# Designing a minibinder for DNA polymerase III subunit chi

Arginine and lysine pose a double problem for a binder: their tips are charged, but their stems are greasy. This site on the chi subunit of Corallincola DNA polymerase III set several of them around a tyrosine on a helix, beside nonpolar residues on neighbouring strands.

Target sequence: MTQVVFYLLPEDPQAPSAPALLLSACRLAERCYLDKEKVYILAADRAQAEAVDELLFGFDPDSFVPHNLAGEGPAGGAPVEIGCDAPKGQRTVLINLCPQMPSFAVKSRLIIDFVPADATNKQLARERYKQYRTAGLAIDTYDLATPNSASS

Starting minibinder, 71 residues: MKRTAKEIYEDAKEKLADFLKKGGELKLFPHVEDENGLEFFFIVNSEELEEALREIFKEEYGIDNLDIDVQ

Folding the sequences together gives this model.
């Protein structure tokens, strides 16, 4: 059964929410990869897909997450793929950066979504919440607290 | 009297303590404040908790239009 998890981005008046969103997506993609899950990151557009692709390469010098933009990797793709359209195969984990729920989302076992800090994107996330509920999916939420580093 | 979203949420949790002790779950989805005021969105695990929450918001805070998901 498909599960949805919304990760709540911290409020940070000193920083725009878009970089925190992409960084959180990369960290969650790495976690899923280390757990042997195949991940698809759905970007809202090609520019965002390219930004995520570049960020996965460099976000953590001690991290190596095999990844490619959809259509550019070997047959079967890397463990993490990034694209703007429906993936060609099934992927256990969907990380959704789109403003809407994609129709193919129900084919994943886990959908990771986010609630950004700004009002406009919070409202869009509330609409995605309702779209997932209309599709019959159970939803959980987790606050991305900044723990004292030892517990991450 | 002006109360923050956090103050309202904590007051509501206190008033619903018996439900929460009996396994009730209450979560606040990130709230939005716009020209119409605070917009609350709650996630609860029962219809009984939903009804109690709507009654408290109407009676204590004067809020009739509350968005609640029951899971």

Every structure and effect described here was computed rather than measured. Each design made one mutation in the binder, starting from the best design so far.

## Design 1: F40I

F40, on the binder's second strand, only grazed the target's R126. With isoleucine there, predicted affinity was about the same, and the mutation was not kept. I40 grazed R126 too, and although the binder's F29 and E39 lost some contacts, the aromatic ring appeared dispensable.

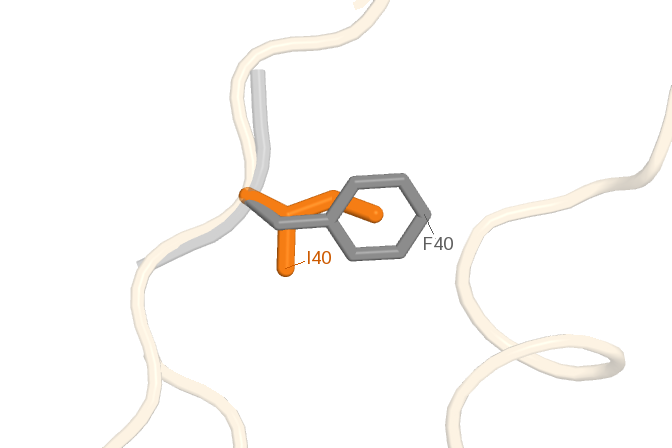
F40I, with the old side chain in gray and the new in orange; target residues, blue in close-ups, were too distant to draw here. Each close-up shows one of several predicted models, with close polar atoms joined by dashes; the text follows the consensus of the predictions, so the two can differ.

## Design 2: E39R

The binder's E39 made a backbone hydrogen bond to the target's R126. Reversing its charge left predicted affinity essentially unchanged, so E39 stayed. R39 brought a like charge near R126, but the backbone bond survived and the binder's P30 gained another to R126, perhaps offsetting the repulsion.

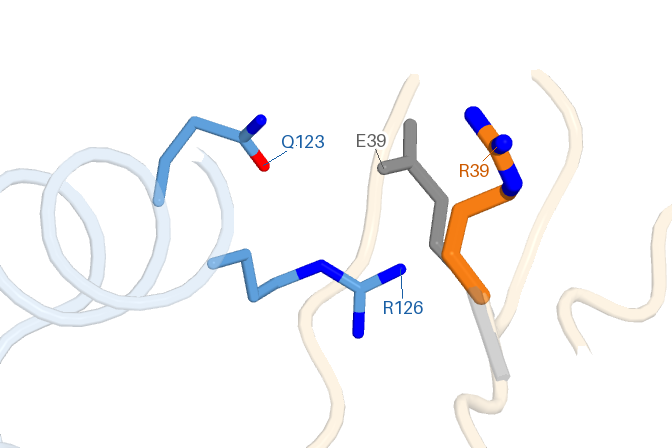
E39R beside the target's Q123 and R126.

## Design 3: I43E

I43, further along the second strand, rested against the target's Y129. Glutamate gave a far lower predicted affinity and was discarded. The complex could not be modelled reliably, so the new contacts were unknown. A likely cause was the cost of stripping water from a charge where a nonpolar side chain had met the tyrosine.

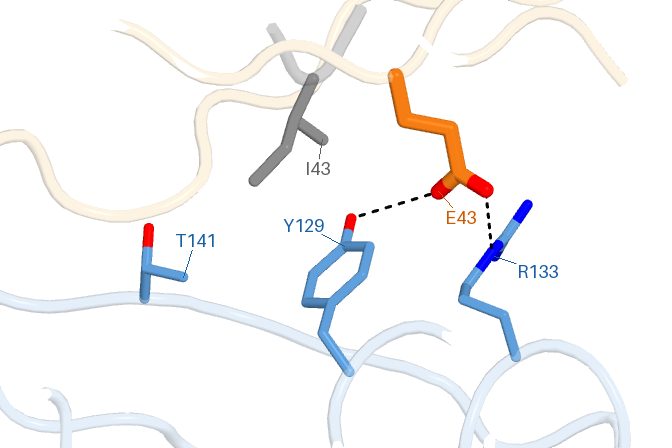
I43E with the target's Y129, R133 and T141.

## Design 4: P30V

P30, on the binder's first strand, touched the target's L8, V115 and K122. Predicted affinity was far higher with valine, making this the best design so far.

V30 lay against the target's K122 and R126. Elsewhere on the binder, E39 traded its backbone bond to R126 for a hydrogen bond to the target's Q123, F41 reached the target's K130, and D67 settled against R126. Valine suits strands and has the backbone NH that proline lacks, so a more regular strand may have seated the whole sheet better.

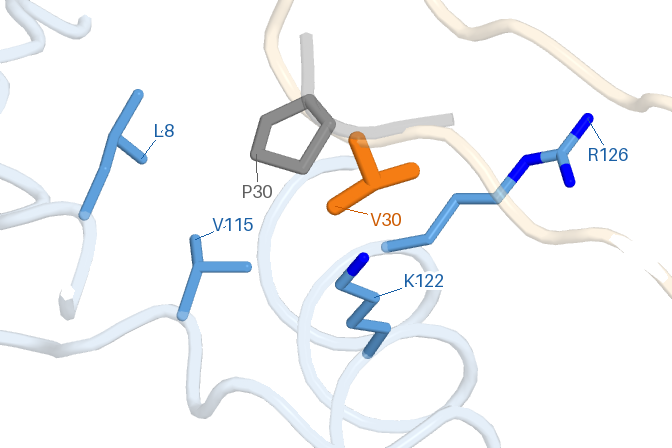
P30V among the target's L8, V115, K122 and R126.

## Design 5: D67M

On the binder's third strand, D67 leaned on the target's R126 and formed salt bridges with both R126 and K130. Methionine sent predicted affinity far lower, so D67 remained. M67 still touched R126, but both bridges vanished, along with several contacts elsewhere. A new bridge from the binder's K27 to the target's D140 did not compensate, suggesting that negative charge mattered at position 67.

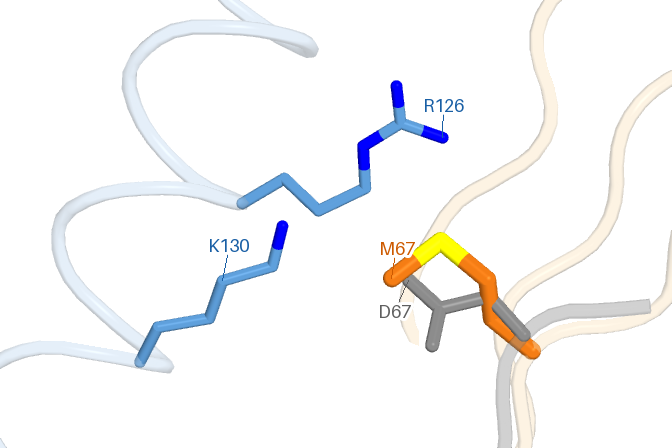
D67M beside the target's R126 and K130.

## Design 6: K6E

K6, in the binder's first helix, brushed the target's E11. Swapping it for glutamate made little difference to predicted affinity, and the mutation was dropped. E6 had no lasting target contact, while the binder's K27 rearranged its own contacts. Position 6 was probably too peripheral for its charge to matter.

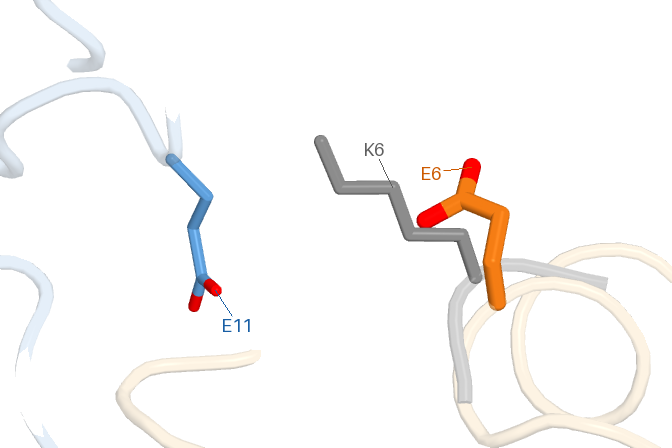
K6E with the target's E11.

## Design 7: F40D

The binder's F40, still in only glancing contact with the target's R126, became aspartate. The result was a far lower predicted affinity, and F40 was retained. No reliable arrangement of the complex emerged. Since isoleucine had been tolerated, this position may need a nonpolar side chain to support the binder's own fold; aspartate is also a poor strand former.

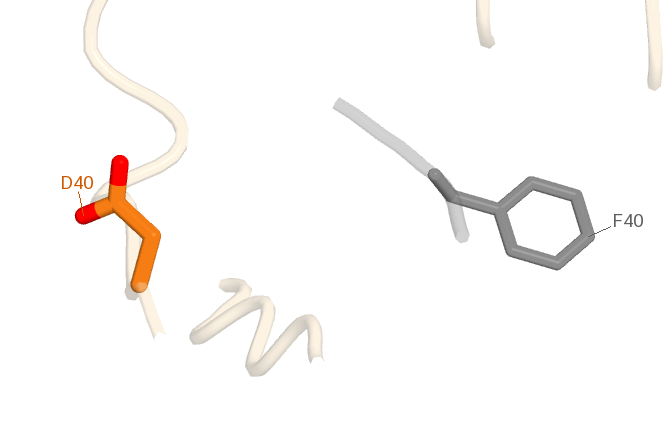
F40D laid onto the earlier design's pose, with no target residue near enough to draw.

## Design 8: F41L

The ring of the binder's F41 spanned the target's R126, Y129 and K130. Predicted affinity was lower with leucine, which was not kept. L41 reached only Y129, and the binder's E39 and D67 also lost contacts. Leucine probably lacked the broad, flat surface needed to cover the tyrosine and its long neighbours together.

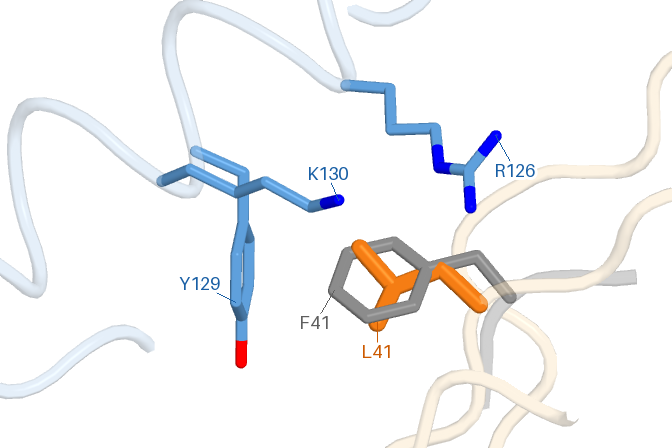
F41L with the target's R126, Y129 and K130.

## Design 9: E39D

In the best design so far, E39 hydrogen-bonded to the target's Q123 and formed a salt bridge with R126. Shortening it to aspartate gave higher predicted affinity, and E39D was carried forward with P30V.

D39 preserved both interactions, and the binder's F40 gained a backbone hydrogen bond to R126. The shorter side chain may have drawn the arginine toward the strand. Geometry seemed a better explanation than charge alone, since E39R had made little difference in the starting design.

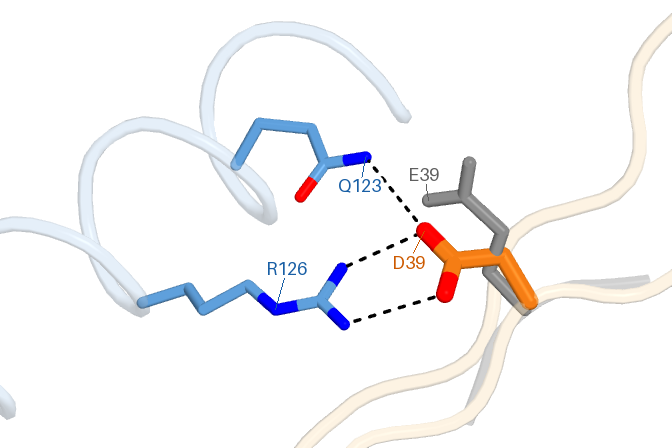
E39D beside the target's Q123 and R126.

## Design 10: F19L

F19, in the binder's first helix, had no persistent contact with the target. Predicted affinity held roughly steady with leucine, so F19 stayed. L19 was likewise out of contact, and the binder's V30 lost its packing against the target's R126 at no evident cost.

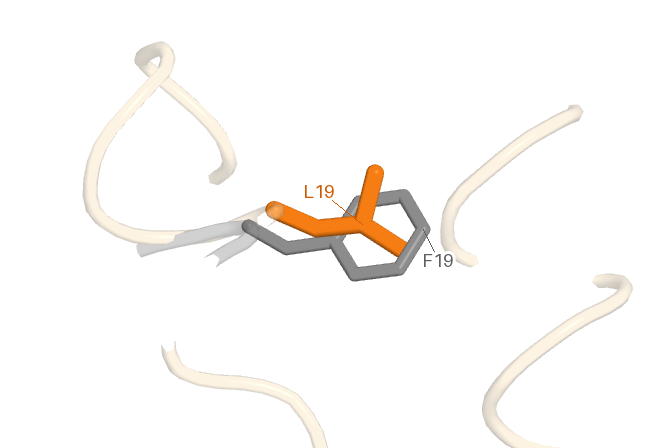
F19L, with no target residue close enough to show.

## Design 11: A12V

A12 sat in the same helix, also without a stable partner on the target. Valine left predicted affinity about where it was and was not adopted. No interface contacts changed, suggesting that the binder absorbed the extra bulk without disturbing its binding face.

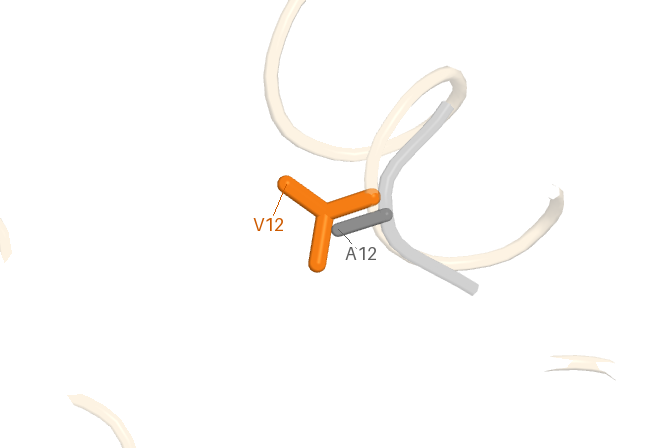
A12V, too far from the target for any of its residues to appear.

## Design 12: D64E

D64 lay in a binder loop and made no consistent target contact. Lengthening it to glutamate had no appreciable effect on predicted affinity, and D64 remained. E64 found no partner either, which probably explained why the extra length did not matter.

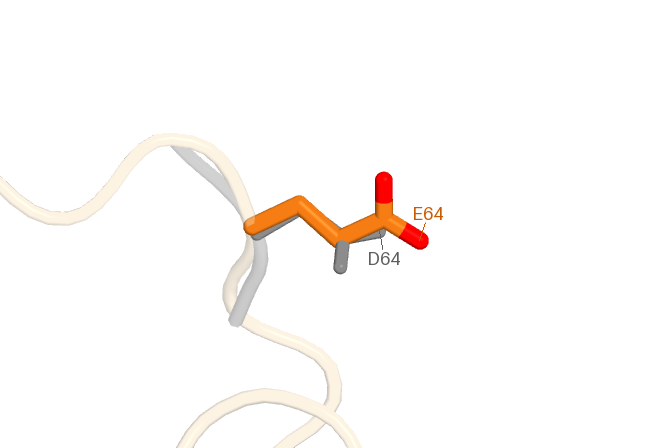
D64E, with no target residue within drawing range.

## Design 13: K6N

By now, the binder's K6 had no regular contact with the target. Asparagine produced much the same predicted affinity and was set aside. N6 stayed out of contact, while the binder's K27 gained a salt bridge to the target's D143. That bridge had also appeared with K6E, both times without a clear benefit.

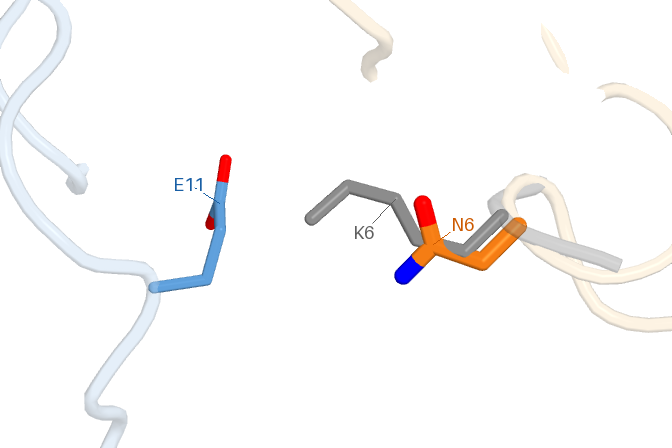
K6N with the target's E11.

## Design 14: F41Y

This mutation added a hydroxyl to the binder's F41, which lay against the target's R126, Y129 and K130. Predicted affinity came out lower, so phenylalanine stayed. Y41 touched the same residues, leaving the loss unexplained by contacts. One possibility was that the hydroxyl became partly buried without a good hydrogen-bond partner.

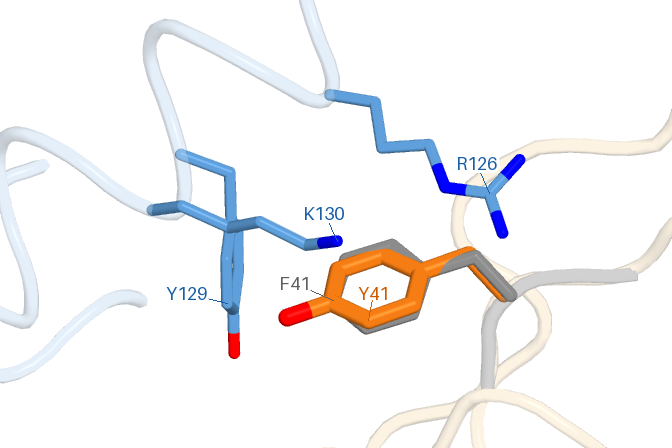
F41Y among the target's R126, Y129 and K130.

## Design 15: F41L with D39 in place

Leucine again replaced the binder's F41 against the target's R126, Y129 and K130, now in a design carrying E39D. This time predicted affinity was far lower, and the mutation was rejected. L41 held R126 and Y129 but missed K130. The binder's F29 also lost R126, and D39 lost its bond to the target's Q123. As before, the ring seemed to help position its neighbours.

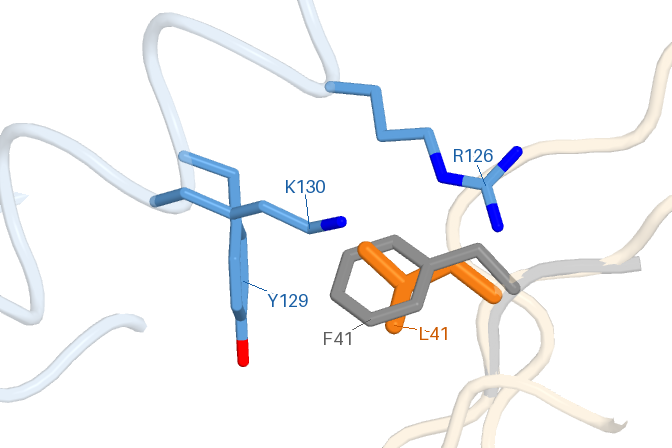
F41L beside the target's R126, Y129 and K130.

## Design 16: Q71S

The binder's C-terminal Q71 touched the target's R133, A138 and I139, and hydrogen-bonded to the backbone of I139. With serine, predicted affinity scarcely moved, and Q71 was retained. S71 merely skimmed the target's Y129 and R133, so the lost contacts probably contributed little, as can happen at a mobile chain end.

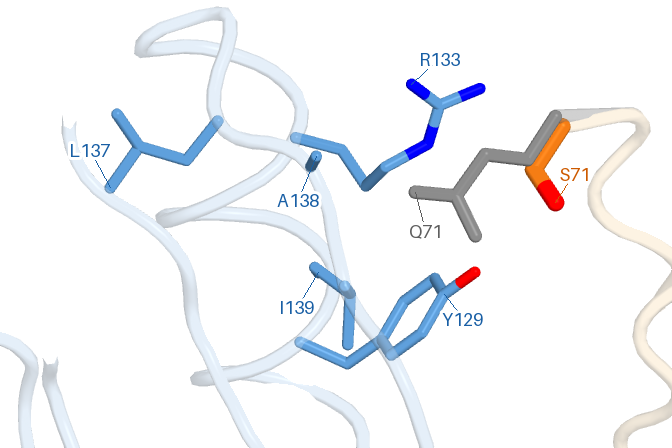
Q71S with the target's Y129, R133, L137, A138 and I139.

## The final design: P30V and E39D

Design 9 was the best overall. It combined P30V and E39D, with a confidently modelled interface and far higher predicted affinity than the starting design.

Final sequence: MKRTAKEIYEDAKEKLADFLKKGGELKLFVHVEDENGLDFFFIVNSEELEEALREIFKEEYGIDNLDIDVQ

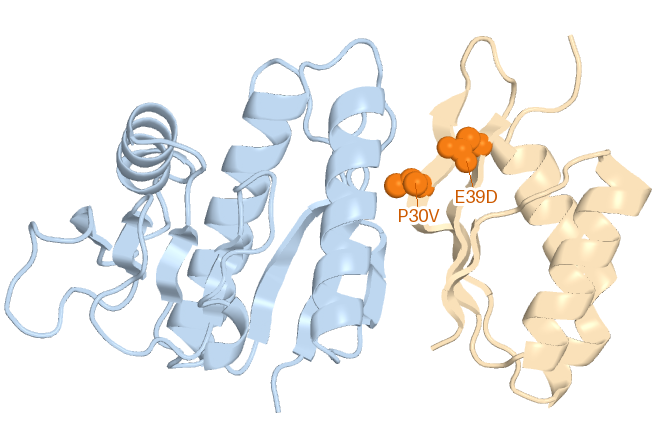
The final complex, with the target in pale blue, the binder in pale orange and the mutated side chains V30 and D39 as orange spheres.

## What this target wants from a binder

The predictions favored a sheet laid against the target's helix, with nonpolar side chains covering the surface around R126 and Y129. On the binder, that meant phenylalanine at 41, isoleucine at 43 and valine rather than proline at 30. The binder's F29 and V32 extended this packing, though neither was mutated.

They also favored acidic side chains placed to meet the target's positive charges: the binder's D67 paired with R126 and K130, and its D39 with R126. The binder's D69 similarly met the target's R133, but its contribution went untested.

The choices to avoid, by these predictions, were an acidic residue at binder position 40 or 43, leucine or tyrosine at 41, and methionine in place of the charge at 67. Position 40 appeared to need a nonpolar side chain despite little side-chain contact with the target. The mutations tried at 6, 12, 19, 64 and 71 were about neutral, so predicted affinity depended most on the binder's strands.